Designing a nanobody against ATP phosphoribosyltransferase

Target sequence: MIIANRESFEDPAKRKAIEEIVTLLLGVMEARRQVLLSMNVPTGAMERIVGALPALKKPTVSRLHGIDYYSVQTVVHKSDVNTLIPCLKAAGAEDILEIPITKIVR

Starting nanobody, numbered sequentially like the target: QVQLQESGGGLVQPGGSLRLSCAASGRTDGIRAVSWFRQAPGKEREFVAVAILRFDDVFYADSVQGRFTVSRDDAKNTVYLQMNSLKPEDTAVYYCAIFMTSDNDDLVIYWGQGTQVTVSS

Predicted complex (target, then binder):
Amino acid sequence: MIIANRESFEDPAKRKAIEEIVTLLLGVMEARRQVLLSMNVPTGAMERIVGALPALKKPTVSRLHGIDYYSVQTVVHKSDVNTLIPCLKAAGAEDILEIPITKIVR
Amino acid sequence: QVQLQESGGGLVQPGGSLRLSCAASGRTDGIRAVSWFRQAPGKEREFVAVAILRFDDVFYADSVQGRFTVSRDDAKNTVYLQMNSLKPEDTAVYYCAIFMTSDNDDLVIYWGQGTQVTVSS
Repeated sequence: MIIANRESFEDPAKRKAIEEIVTLLLGVMEARRQVLLSMNVPTGAMERIVGALPALKKPTVSRLHGIDYYSVQTVVHKSDVNTLIPCLKAAGAEDILEIPITKIVR
Repeated sequence: QVQLQESGGGLVQPGGSLRLSCAASGRTDGIRAVSWFRQAPGKEREFVAVAILRFDDVFYADSVQGRFTVSRDDAKNTVYLQMNSLKPEDTAVYYCAIFMTSDNDDLVIYWGQGTQVTVSS
């Protein structure tokens, strides 16, 4: 909770400073609602895994050295994780990691 | 928005069969996958099956592999879960979940209301 007294809110310079602090705190709160999923995906499963993730917009995809796999990373909402992970695993994703995000700056 | 209508639950004896339906209506053009989950009393919701519609692929939890089958009727926008060789351990509320994209291309998961399946002698 951000606490500001009435007098600080009426002063334009203090109001601007309070609004900047609120913006930064909302960015921290947004990151706590999202997590990074990281997984290893065999090449044959790539089309179905990528198609089932919201990450079609912004996945990070890297080929793994020496094997026919990709590393796939995407940001998902924390509330979706327990639904997504079993589906991804069933579809062929391996080594699925839920990685906390400390801060997102947009 | 999409509306989901689940049906087909009931009471059945061990070894019996049931077919659950999940009918989608409304804005269905963004649906990418349909999944079945179940939740027994006092337990967390667990994965049963997922159908990835673009590739006509279906994947199952190990506990139901070979006994449960997902099928589709695209003309009715309906996904079925055929449950054979039912065991008392299959007793749960069964939910369908629709994975789709919003107008902003974000993933949205819609859940049905659930239908009770009870396997008891």

All structures and binding effects described here are computed predictions, not measurements.

The first step makes the swaps F55V+F99L+D105G in the nanobody. F55 rests on the target's E47 and R48, F99 on its T83 and C87, and D105 on its K57. The combination is expected to reduce affinity sharply, and no reliable complex emerges. All three side chains shrink, so lost contact surface is a plausible cause. The starting sequence remains the working design.

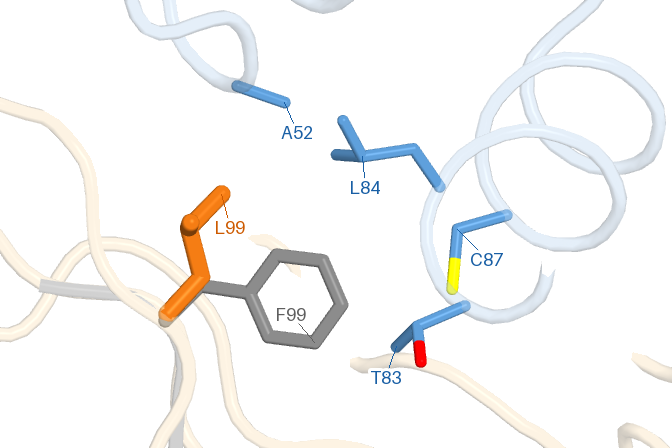
F99L overlaid on the earlier pose near target A52, T83, L84 and C87, with the old side chain gray, the new one orange and target residues blue. In every panel, a dashed line is a polar contact in that particular model; only those that persist from model to model count as bonds in the text.

Next comes R54K+F55T+F99W, which revisits F55 and F99 and alters R54, a residue with no steady target contact. Affinity is expected to rise, and this becomes the working design. K54 meets the target's G51, T55 keeps the contacts of F55, and W99 lies against target A52, L84 and C87. The binder's R32 gains a hydrogen bond to the backbone of target V50, while its N104 and D106 lose their bonds to target K57. Tryptophan's broad ring may cover this nonpolar patch better, though its share of the gain is not isolated.

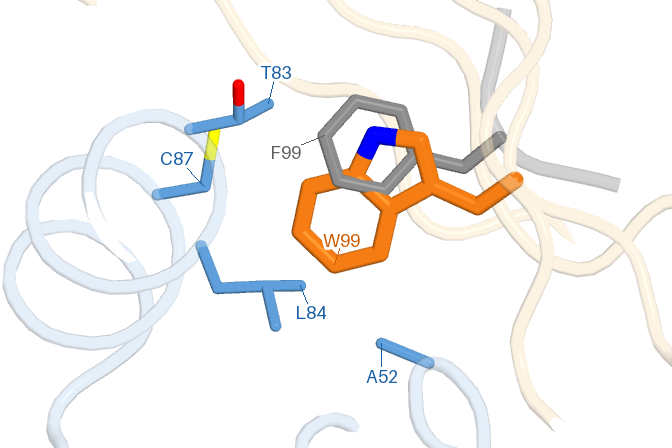
F99W beside target A52, T83, L84 and C87.

F59Q+W99Y+I109E changes that tryptophan along with F59, which touches the target's R48, A90 and A91, and I109, which touches its D80, T83 and L84. A large loss of affinity is expected, with no dependable pose, so the swaps are dropped. Each makes a hydrophobic contact more polar, and E109 may also be repelled by target D80.

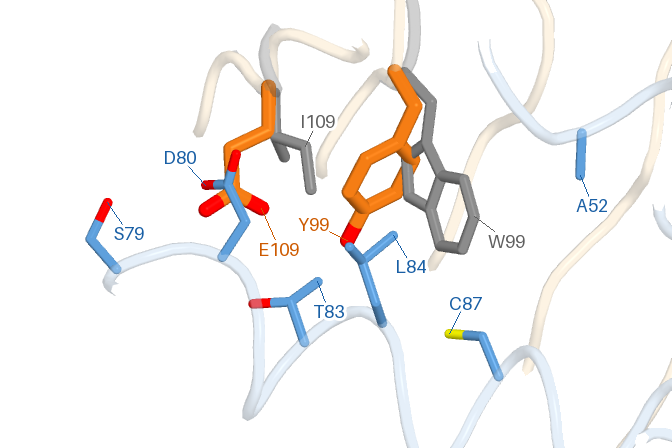
I109E and W99Y overlaid on the earlier pose near target A52, D80, T83, L84 and C87.

In R32Y+S35I+W99Q, W99 changes together with S35, which grazes the target's C87, and R32, which hydrogen-bonds to the target backbone at V50, G51 and L53. Predicted affinity falls steeply, no convincing complex forms, and the working design stands. Tyrosine probably cannot reproduce arginine's several hydrogen bonds, and glutamine offers little nonpolar surface.

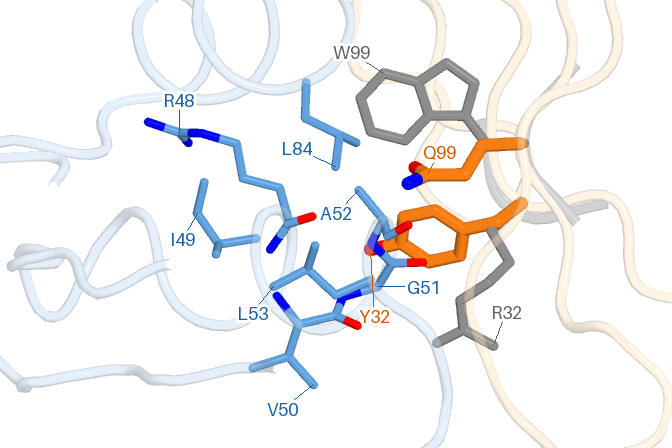
R32Y and W99Q overlaid on the earlier pose near target V50, G51, A52, L53 and L84.

The next step is D57E+D105N+V108T. D57 forms a salt bridge with the target's R48, D105 now only brushes its P54 and L56, and V108 has no steady partner. These swaps are expected to enhance affinity and are carried forward. E57 keeps the salt bridge and T108 still makes no lasting contact. N105 settles against target P54 and A55, hydrogen-bonding to the A55 backbone, and the binder's T101 also reaches P54. An amide can donate a hydrogen bond where a carboxylate cannot, which may help anchor CDR3 to this target loop.

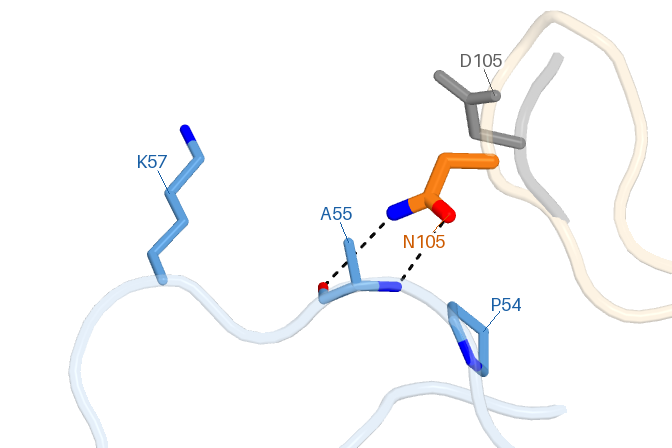
D105N beside target P54, A55 and K57.

R32Y+S35I+V50I+K54G repeats two earlier swaps and adds changes at V50, which touches the target's C87, and K54, which now touches its E47 and G51. The variant is expected to bind far more weakly, cannot be placed reliably, and is discarded. Losing the backbone bond from R32 could contribute, as could crowding around target C87.

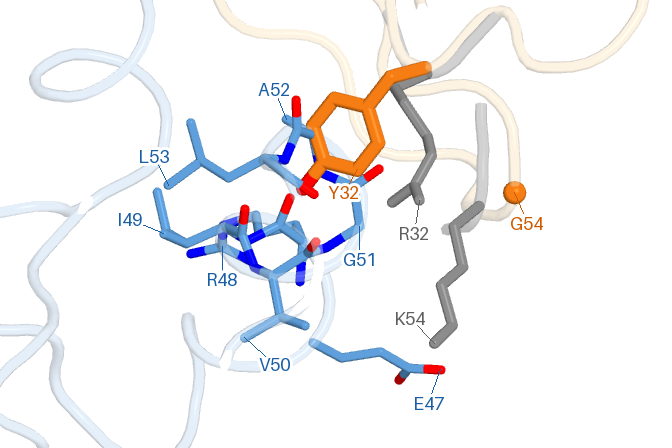
R32Y and K54G overlaid on the earlier pose near target E47, V50, G51, A52 and L53.

S35R+W99M+N105S alters both binder residues 35 and 99 beside the target's C87, plus the asparagine bonded to its A55. A steep drop in predicted affinity, without a trustworthy pose, leaves the working design unchanged. Methionine lacks tryptophan's flat surface, and arginine may be too long for position 35.

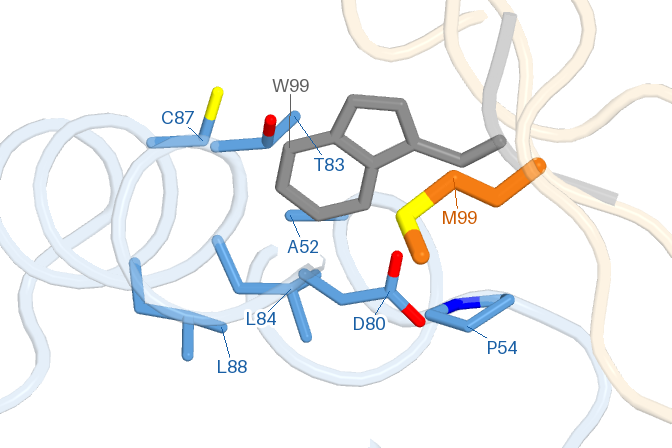
W99M among target A52, L84, C87 and L88.

With I52L+N105E+L107G, N105 changes alongside I52, which rests on the target's R48, and L107, which rests on its P54 and L84. This set is expected to reduce affinity greatly, gives no settled complex, and is not kept. Glycine removes the leucine side chain entirely, probably leaving a gap between the target's loop and helix.

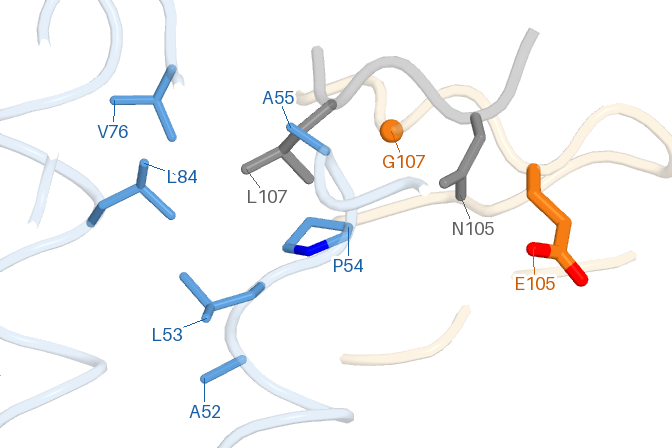
L107G and N105E near target L53, P54, A55 and L84.

S35W+V50L+I52W replaces two residues facing the target's C87 and one facing its R48. Much weaker binding is predicted, with no credible pose, and the swaps are set aside. All three add bulk, which may keep the two surfaces from closing together.

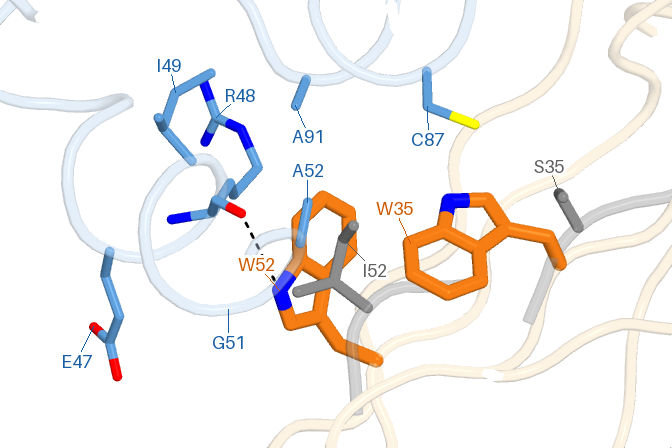
I52W and S35W near target R48, G51, C87 and A91.

S35D+N105R+L107F again changes the serine near target C87, the asparagine on target P54 and A55, and the leucine on target P54 and L84. Affinity is expected to stay about the same, so the working design is retained. D35 grazes target T83 and C87, and R105 gives up the backbone bond and only brushes target L56 and K57. F107 keeps leucine's contacts, while W99 reaches target L88. Gains and losses may cancel, and the bond from N105 appears dispensable in this combination.

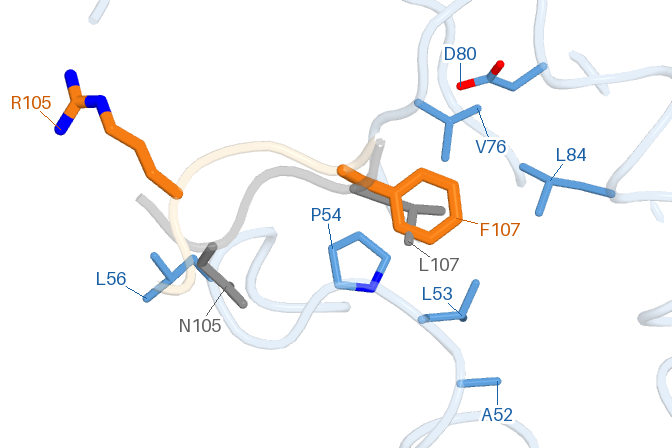
L107F and N105R near target L53, P54, L56 and L84.

In I52Y+F59M+T101G, the outgoing I52 and F59 both touch the target's R48, F59 also covers its A90 and A91, and T101 touches its P54. Expected affinity drops heavily, no reliable pose is found, and nothing is carried forward. Packing around target R48 may be disturbed, and glycine could loosen CDR3.

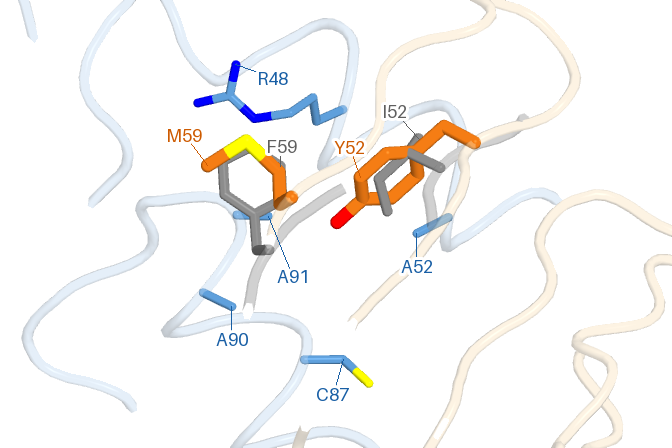
I52Y and F59M near target R48, A90 and A91.

D56N+M100R+T101V+I109V changes two residues without steady contacts, D56 and M100, along with T101 on the target's P54 and I109 on its D80, T83 and L84. The four swaps are expected to enhance affinity and enter the working design. N56 and R100 still have no regular partner, and V101 stays on target P54. V109 keeps target D80 and L84 and adds a hydrogen bond from its own backbone to D80. The binder's W99 and L107 extend to target L88 and L53 respectively. Compact nonpolar residues may let CDR3 sit closer, although no single swap can be credited.

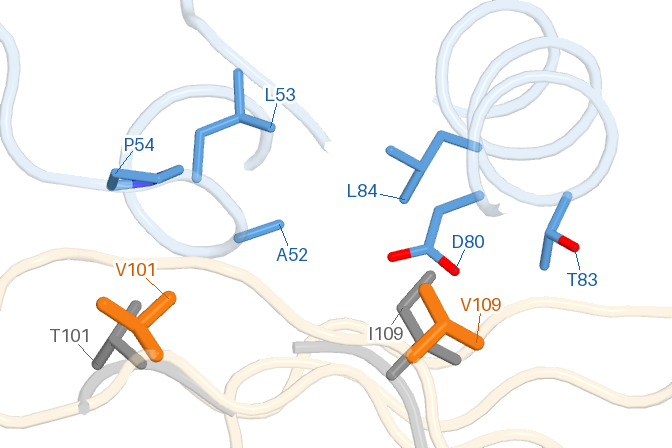
I109V and T101V near target P54, D80, T83 and L84.

V101Y+D106R+V109T replaces both new valines and D106, which now hydrogen-bonds to the target's H77. Predicted affinity falls a long way, the pose is uncertain, and the variant is dropped. Tyrosine may crowd target P54, arginine reverses the charge beside H77, and threonine brings a hydroxyl toward L84.

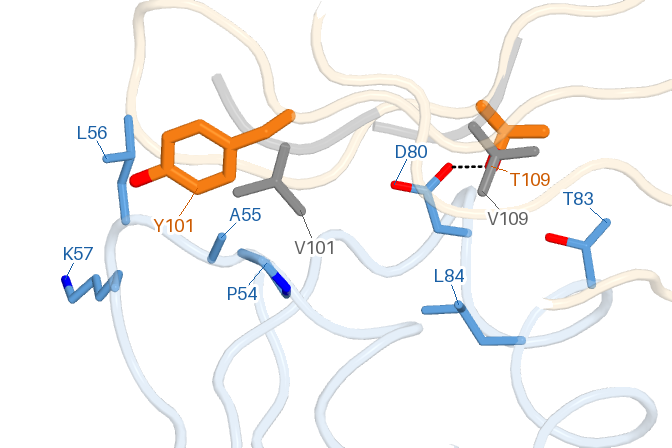
V109T and V101Y near target P54, D80, T83 and L84.

R32K+T55I+F59M+D106S follows. R32 bonds to the target backbone at G51 and L53, T55 touches target E47 and R48, F59 covers target R48, A90 and A91, and D106 bonds to target H77. A large reduction in affinity is expected, so the working design stays. Here a complex is still modelled, with I55 and M59 keeping their predecessors' partners. K32, however, only rests on target A52, and S106 has no steady contact. The missing hydrogen bonds are the likeliest explanation, suggesting that positive charge alone is not enough at position 32.

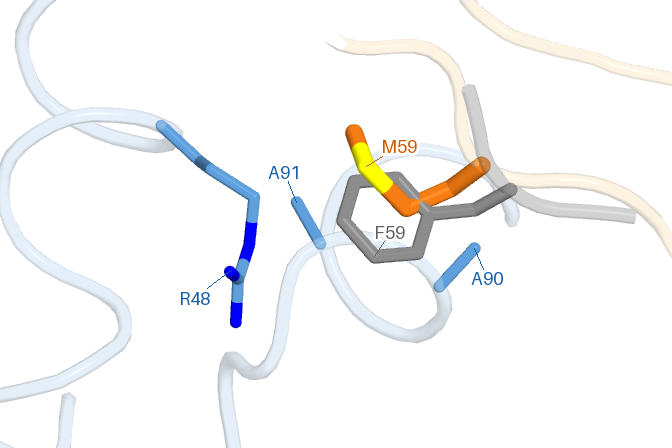
F59M beside target R48, A90 and A91.

R32M+F59Y+N105S+D106L changes F59, on the target's R48, A90 and A91, and three residues that hydrogen-bond to its G51, L53, A55 and H77. It is expected to reduce affinity severely, yields no dependable complex, and is left behind. Neither methionine nor leucine has a side chain suited to replacing those bonds.

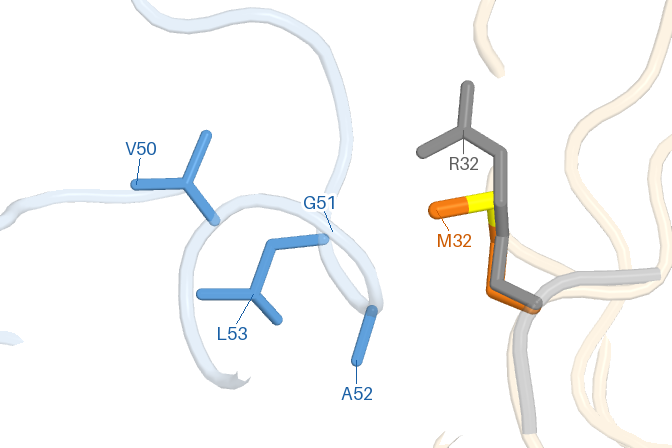
R32M overlaid on the earlier pose near target V50, G51, A52 and L53.

R32V+D106E+L107V alters the same arginine and aspartate, plus L107, now against the target's L53, P54 and L84. The prediction is for far lower affinity and no clear pose, so the working design holds. Valine cannot make arginine's bonds at position 32 and may be too short at 107.

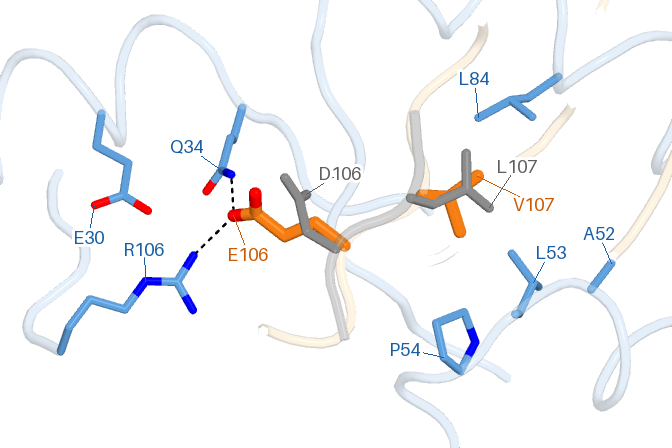
L107V and D106E near target A52, L53, P54 and L84.

R32I+F59K+L107F replaces the binder's contacts with the target's G51 backbone, its R48 and its L84, among others. Affinity is again expected to fall sharply, without a reliable complex, and the swaps are rejected. L107F was tolerated in an earlier combination, so suspicion falls more on the lost R32 bonds and on a lysine placed near the positive target R48.

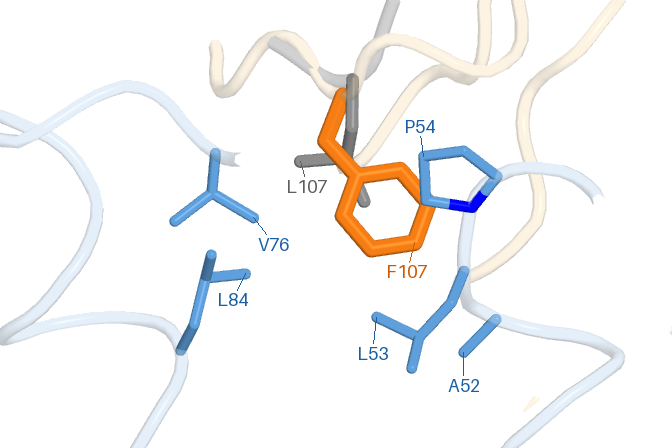
L107F overlaid on the earlier pose near target L53, P54, V76 and L84.

The best design overall combines R54K+F55T+F99W, D57E+D105N+V108T and D56N+M100R+T101V+I109V. It is expected to bind far more strongly than the starting nanobody, and its interface is modelled with confidence.

Final sequence: QVQLQESGGGLVQPGGSLRLSCAASGRTDGIRAVSWFRQAPGKEREFVAVAILKTNEVFYADSVQGRFTVSRDDAKNTVYLQMNSLKPEDTAVYYCAIWRVSDNNDLTVYWGQGTQVTVSS

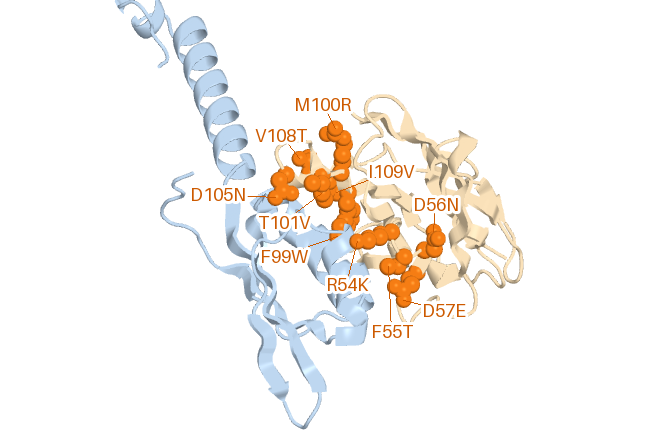
The whole final complex, with the target pale blue, the binder pale orange and side chains that differ from the start as orange spheres.

For this target, the predictions favor a hydrophobic center with hydrogen bonds around it. Binder position 99 does best with tryptophan, spanning target A52, L84, C87 and L88, while the binder's F37, F47, V50 and W111 cover the helix from T83 to A90. Valines suit binder positions 101 and 109, and leucine or possibly phenylalanine suits 107. Around target R48, the favored binder residues are I52, T55, an acid at 57 and F59. The polar anchors are binder R32 on the target's G51 and L53 backbone, D106 on its H77 and, less critically, N105 on its A55.

The predictions disfavor replacing R32 or F59, putting anything smaller than tryptophan at 99, adding bulk at 35, 50 or 52, and trimming 101 or 107 to glycine. Because every swap was made in a group, these preferences are inferences from combinations.